User: The target is an Arc family DNA-binding protein from Pseudomonas.

Target sequence: MSEQDNKADSHLLDKFVLRMPDGLRPSINTQAKANHRSMNGEMIFRLERSLQFEELYNNQRRLNAILLQRIEELEARTC

Starting minibinder: LRLEMQRLIVEAARRQVARDADRLSGRVERSMRDEDASPEETRRQLRESIDLTRRLLEVYRARARLEREARRRAAA

This is the structural model for those sequences.
Amino acid sequence: MSEQDNKADSHLLDKFVLRMPDGLRPSINTQAKANHRSMNGEMIFRLERSLQFEELYNNQRRLNAILLQRIEELEARTC
Amino acid sequence: LRLEMQRLIVEAARRQVARDADRLSGRVERSMRDEDASPEETRRQLRESIDLTRRLLEVYRARARLEREARRRAAA
Repeated sequence: MSEQDNKADSHLLDKFVLRMPDGLRPSINTQAKANHRSMNGEMIFRLERSLQFEELYNNQRRLNAILLQRIEELEARTC
Repeated sequence: LRLEMQRLIVEAARRQVARDADRLSGRVERSMRDEDASPEETRRQLRESIDLTRRLLEVYRARARLEREARRRAAA
């Protein structure tokens, strides 16, 4: 039995130690059980959803900038 | 239970904003290829885009409030 094989999962994924305020860990654990996920899985799911909101917001900001520039271009044509 | 229903409502609102934003983005892309596009039409698209941005921020604020409320109840 190899002495070092017990660490196989570390070379595939990044690791980070998270310190949680009081109440957060049991709250997430309750949700993880309800959703049939591990604690790690539930945290990743929620983080990905948060980044999804941020991505949608940034996309809207880019679209606003595109439309503003387009208006300026179209108004310059009429001059 | 009440909190879970509110979470479902907020998620449905997020999905609706995302669908509306995707449709607007497609309409804007087509309009960019239109040589006869007018500034008035483009200003209407900008107003719609700003409204979608405001709706998304409202969804985000609602979600943040629900998560803070859930933390408060777990601590009590």

Every structure and outcome here is a computed prediction, with no laboratory measurement behind it.

Is mutating binder leucine 52 to phenylalanine enhancing, neutral or detrimental for affinity?

Reply: Detrimental, as predicted, so the starting design remains the incumbent. Leu52, in the binder's second helix, only grazes target Gln60. With phenylalanine the binder cannot be placed reliably, perhaps because the rigid ring fits poorly there.

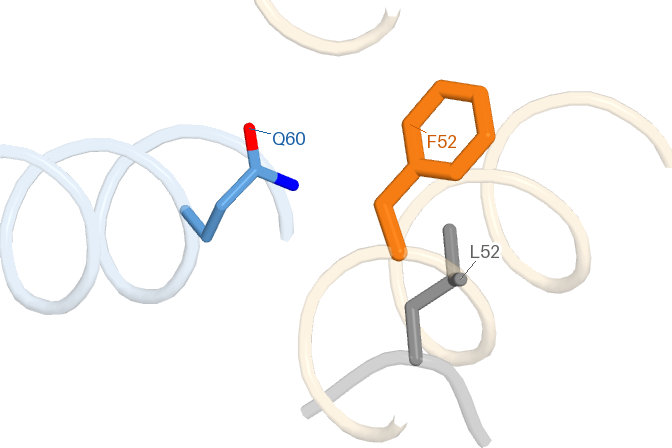
Leucine 52 to phenylalanine beside target Gln60, with the old side chain gray, the new one orange and target residues blue. Dashes in these pictures mark polar contacts in a single prediction; the description keeps to bonds found in a majority of the models.

User: What do proline 39 to tyrosine and leucine 52 to methionine do to binding?

Reply: Predicted binding becomes far weaker, and both are dropped. Binder Pro39, early in the second helix, rests against target Leu74 and Glu75. The variant has no dependable docked structure, and neither mutation can be blamed alone.

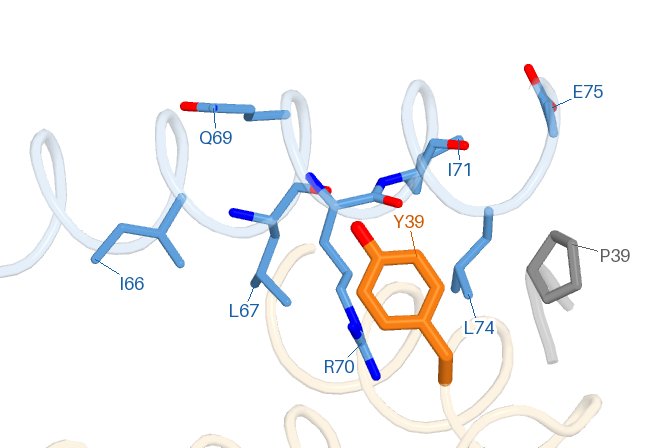
Proline 39 to tyrosine, overlaid on the earlier pose, near target Ile71, Leu74 and Glu75.

User: After glutamate 4 to glutamine and alanine 37 to tyrosine, how does the binder compare with the incumbent?

Reply: It is predicted to bind far worse, so the incumbent stays. Binder Glu4, in the first helix, brushes target Gln31, while Ala37, in the loop, brushes target Arg70 and Leu74. The variant's placement is uncertain, and such faint contacts do not explain the loss.

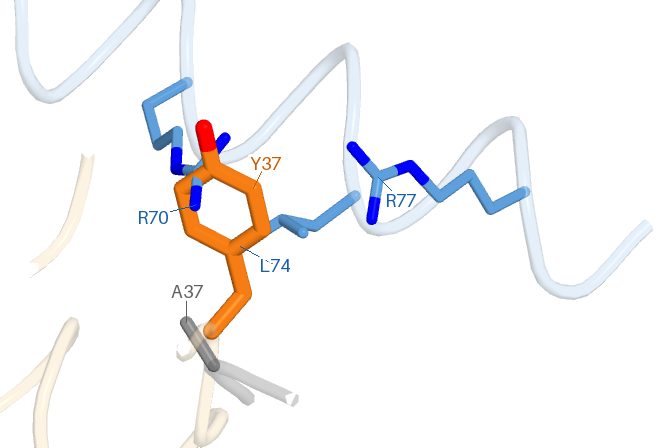
Alanine 37 to tyrosine, overlaid on the earlier pose, near target Arg70, Leu74 and Arg77.

User: Would tyrosine 60 to arginine be a gain or a loss?

Reply: A predicted gain, making this the incumbent. Tyr60, in the binder's second helix, has no consistent partner, whereas arginine lies against target Phe53. Its long, flexible, positively charged side chain may suit that aromatic ring.

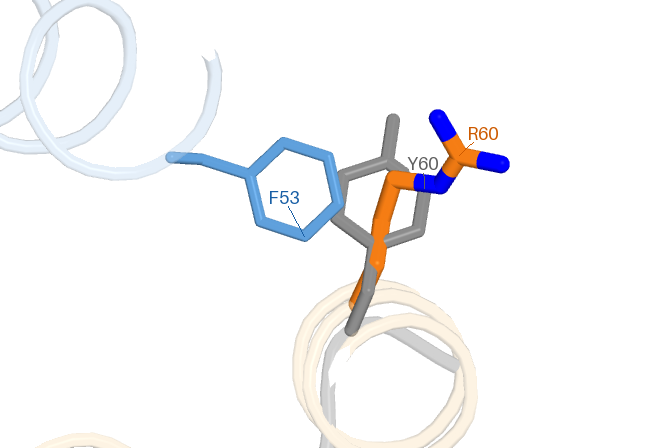
Tyrosine 60 to arginine beside target Phe53, with the old binder overlaid on the new pose.

User: How does threonine 42 to aspartate alter recognition of the target?

Reply: Predicted recognition worsens sharply, so threonine stays. Thr42, in the binder's second helix, nestles against target Arg70 and Ile71. Aspartate leaves no reliable binding arrangement, possibly because burying a charge beside isoleucine costs more than the nearby arginine repays.

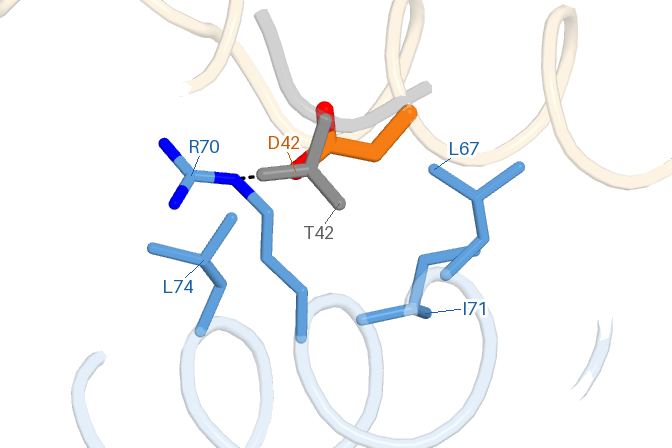
Threonine 42 to aspartate among target Leu67, Arg70, Ile71 and Leu74.

User: How would you classify serine 49 to isoleucine with arginine 60 to histidine?

Reply: Strongly detrimental to predicted affinity, and neither is kept. Ser49, in the binder's second helix, hydrogen-bonds to target Gln60 and Asn64, while binder Arg60 meets target Phe53. The variant docks inconclusively. Losing serine's hydroxyl is a plausible cause, though this pair cannot establish it.

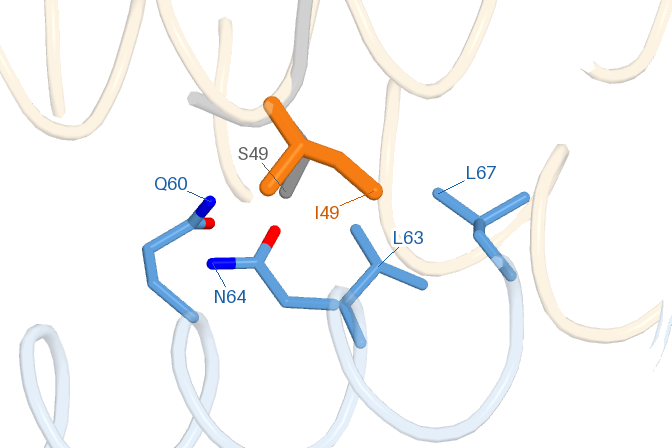
Serine 49 to isoleucine, overlaid on the earlier pose, near target Gln60 and Asn64.

User: What consequence do arginine 7 to isoleucine and threonine 53 to tyrosine have?

Reply: Modelled binding becomes far weaker, so the incumbent stands. In the binder's first helix, Ile7 loses arginine's hydrogen bond to target Asn35. In the second, Tyr53 retains contact with target Tyr57 and reaches Arg61. Other contacts form, but binder Arg60 leaves target Phe53. Either the lost bond or the added bulk could be responsible.

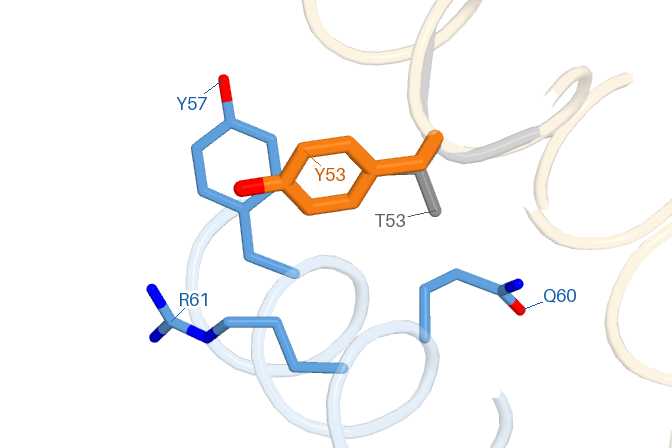
Threonine 53 to tyrosine near target Tyr57, Gln60 and Arg61, with the old binder overlaid on the new pose.

User: Following arginine 60 to histidine and arginine 63 to valine, how does the binder compare?

Reply: It is expected to bind comparably, and the incumbent stays. Binder His60 preserves the contact with target Phe53. One turn along, Val63 removes a positive charge near target Arg49 but gives up most of the contact with it, so these effects may cancel.

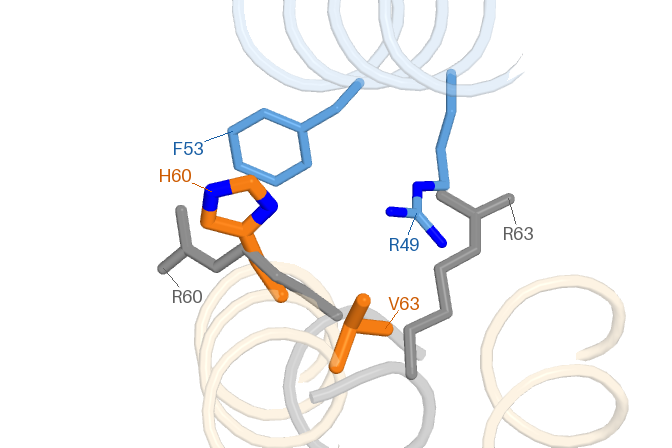
Arginine 63 to valine and arginine 60 to histidine beside target Arg49 and Phe53.

User: Would glutamate 4 to glutamine with glutamate 67 to leucine be a gain or a loss?

Reply: Neither, by prediction, so they are not adopted. Binder position 4 goes from no stable contact to skimming target Gln31 and Ala34. Glu67, in the binder's second helix, forms salt bridges with target Arg46 and Arg49 and a backbone hydrogen bond with Gln31; leucine merely grazes target Leu24 and Ser27. Binder Arg7 gains a hydrogen bond to target Gln31, which may partly compensate.

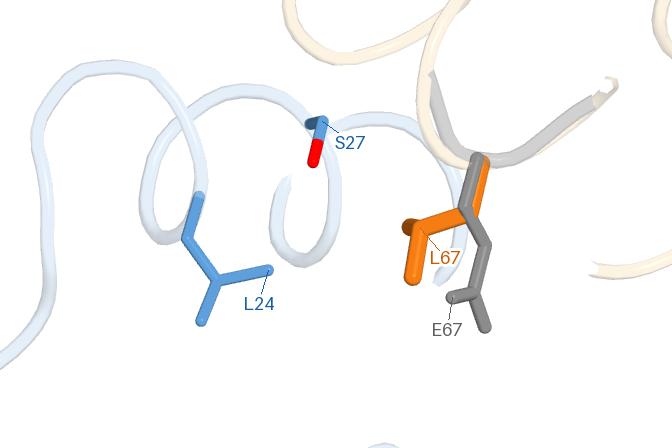
Glutamate 67 to leucine near target Leu24 and Ser27, with the old binder overlaid on the new pose.

User: How does serine 49 to isoleucine alone alter recognition?

Reply: Computed recognition worsens greatly, and serine stays. Without the binder's Ser49, which bonds to target Gln60 and Asn64, no trustworthy complex emerges. Those target amides probably favor a small polar partner over a branched hydrocarbon.

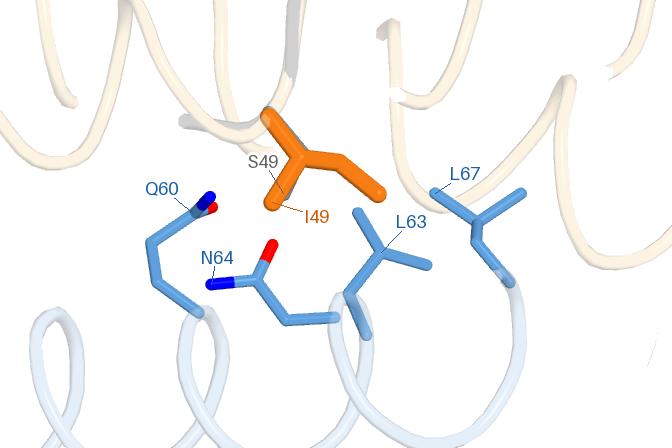
Serine 49 to isoleucine, overlaid on the earlier pose, among target Gln60, Leu63, Asn64 and Leu67.

User: Is threonine 42 to valine with serine 49 to isoleucine enhancing, neutral or detrimental?

Reply: Strongly detrimental in the prediction, so both are discarded. Binder Val42 adds target Leu67 and Leu74 to threonine's contacts. Binder Ile49 touches target Gln60, Leu63 and Asn64 without serine's hydrogen bonds, and some packing elsewhere disappears. The added nonpolar contact apparently cannot replace what serine provides.

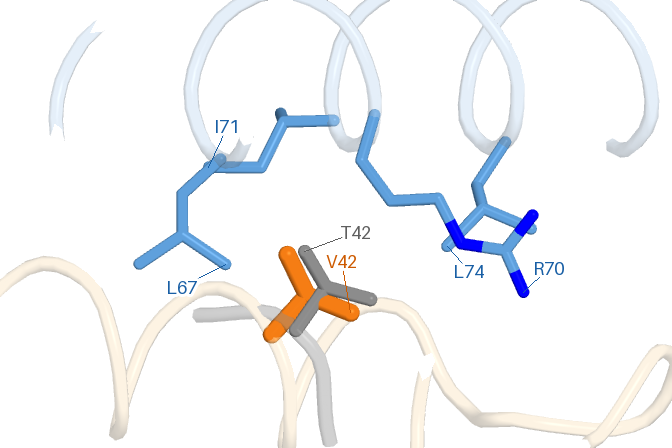
Threonine 42 to valine among target Leu67, Arg70, Ile71 and Leu74.

User: What do threonine 42 to alanine and glutamate 67 to aspartate do to binding?

Reply: Predicted binding becomes stronger, and both join Arg60 in the incumbent. Binder Ala42 keeps target Ile71 but releases Arg70, which also loses its backbone hydrogen bond with binder Asp34. Binder Asp67 preserves the salt bridges to target Arg46 and Arg49 and settles against Gln31, while binder Arg71 now engages target Thr30 and Gln31. Shorter side chains may seat the helix better, though their contributions cannot be separated.

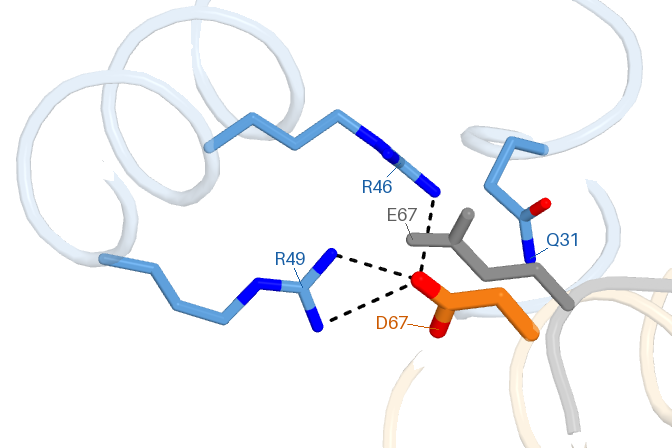
Glutamate 67 to aspartate beside target Gln31, Arg46 and Arg49.

User: After arginine 71 to alanine, how does the binder compare with the incumbent?

Reply: Its predicted binding is comparable, so arginine remains. Late in the binder's second helix, Arg71 touches target Thr30 and hydrogen-bonds to Gln31, but sits near the target's positive Arg46. Alanine sheds most of that contact along with the likely repulsion, perhaps an even trade.

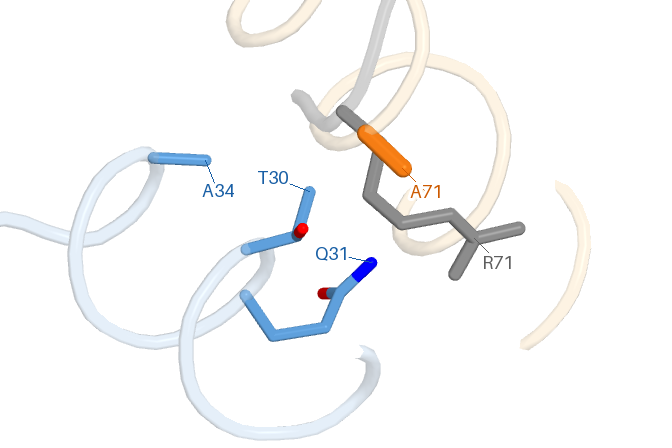
Arginine 71 to alanine near target Thr30, Gln31 and Ala34.

User: Would arginine 14 to phenylalanine with leucine 52 to isoleucine be a gain or a loss?

Reply: A computed gain, and both enter the incumbent. Arg14, in the binder's first helix, hydrogen-bonds to target Gln52; phenylalanine instead spreads across target Gln52, Phe53 and Leu56, a largely nonpolar patch that plausibly suits a ring. Binder Ile52 meets target Gln60 more fully than leucine does. Either or both may account for the gain.

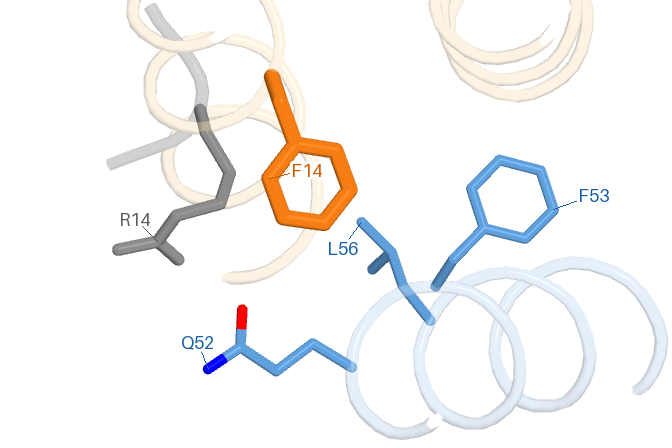
Arginine 14 to phenylalanine beside target Gln52, Phe53 and Leu56.

User: How do phenylalanine 14 to leucine and alanine 21 to tyrosine alter recognition?

Reply: Modelled recognition worsens, so neither is retained. Binder Leu14 keeps target Leu56 but loses Gln52 and Phe53. Further along that helix, Tyr21 reaches target Asn59 and Leu63, whereas alanine skims target Leu56 and Gln60. Reduced coverage at position 14 may matter, though tyrosine could also contribute.

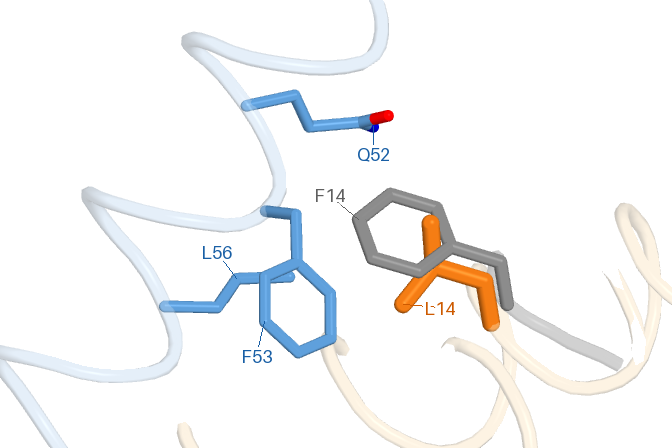
Phenylalanine 14 to leucine beside target Gln52, Phe53 and Leu56.

User: How would you classify alanine 42 to valine with alanine 70 to arginine?

Reply: Detrimental to predicted affinity, so both alanines stay. Binder Val42 reaches beyond target Ile71 to Arg70 and Leu74. Binder position 70, late in the second helix, goes from glancing contacts to touching target Ala34 and hydrogen-bonding to Asn35. However, binder Pro39 loses target Leu74 and Glu75, and binder Glu4 loses target His36, suggesting that the added bulk displaces existing contacts.

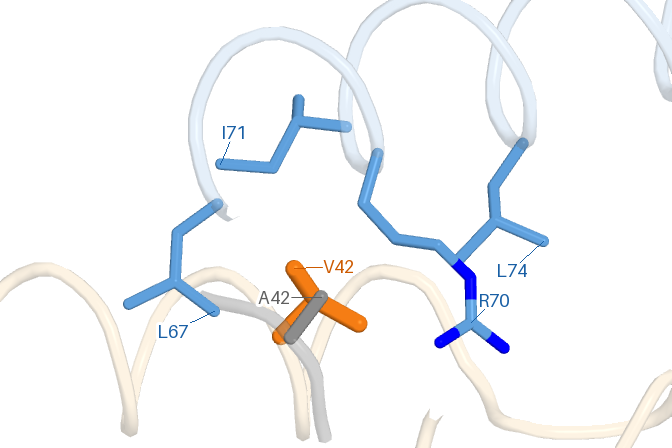
Alanine 42 to valine among target Leu67, Arg70, Ile71 and Leu74.

User: What consequence do alanine 37 to isoleucine and isoleucine 50 to valine have?

Reply: Essentially none for predicted binding, and the incumbent stands. In the binder's loop, Ile37 makes fuller contact with target Leu74, possibly offset by a lost backbone hydrogen bond between binder Ser31 and target Arg70. Position 50, in the binder's second helix, only brushes target Asn64 either way.

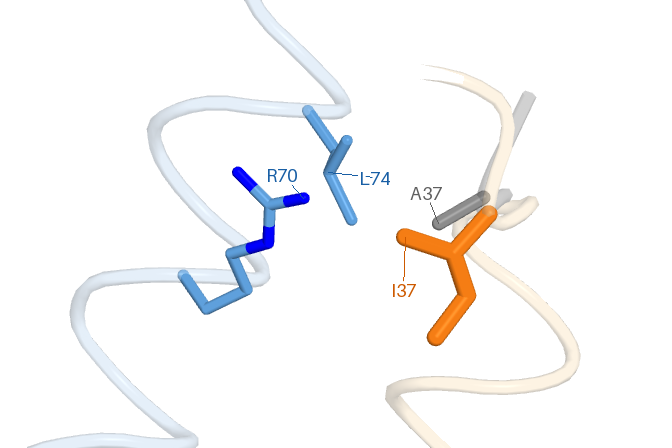
Alanine 37 to isoleucine near target Arg70 and Leu74.

User: Following serine 38 to lysine, how does the binder compare?

Reply: It is predicted to bind comparably, so serine stays. Either residue at this binder loop position scarcely reaches target Leu74, which probably leaves the new charge little to act on.

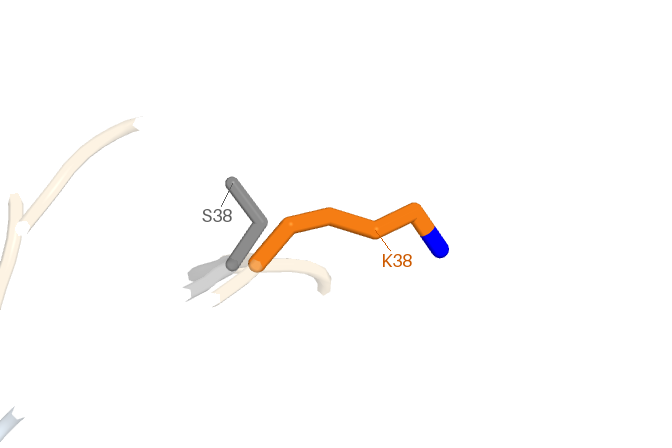
Serine 38 to lysine, with no target residue close enough to be drawn.

User: Which design is best overall?

Reply: The incumbent carrying arginine 14 to phenylalanine, threonine 42 to alanine, leucine 52 to isoleucine, tyrosine 60 to arginine and glutamate 67 to aspartate. It is predicted to bind far better than the start, with a confidently modelled interface.

Its sequence: LRLEMQRLIVEAAFRQVARDADRLSGRVERSMRDEDASPEEARRQLRESIDITRRLLEVRRARARLDREARRRAAA

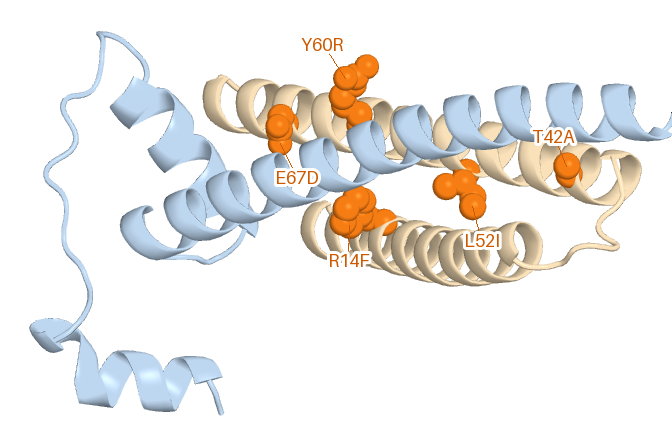
The whole final complex, with the target pale blue, the binder pale orange and side chains that differ from the start as orange spheres.

User: What does this target want from a binder?

Reply: The predictions favor a long nonpolar face with well-placed polar partners. Binder Leu24, Val28, Leu46, Leu56 and Leu57 cover the target's helical surface from Phe53 to Ile71, while binder Glu11 and Arg43 form salt bridges with target Arg49 and Glu75, although none of these positions is varied.

The clearest preference is for small, hydrogen-bonding Ser49 opposite target Gln60 and Asn64. Binder position 60 favors a side chain that reaches target Phe53, as arginine does. Paired mutations support an aromatic ring at binder position 14, alanine at 42, isoleucine at 52 and aspartate at 67, though an acid at 67 appears dispensable.

The predictions disfavor isoleucine at binder position 49, aspartate at 42 and phenylalanine at 52. Valine at 42 and tyrosine at 21, 37, 39 or 53 also warrant caution, though each appears only alongside another mutation. A larger side chain that touches more of the target does not necessarily improve predicted binding.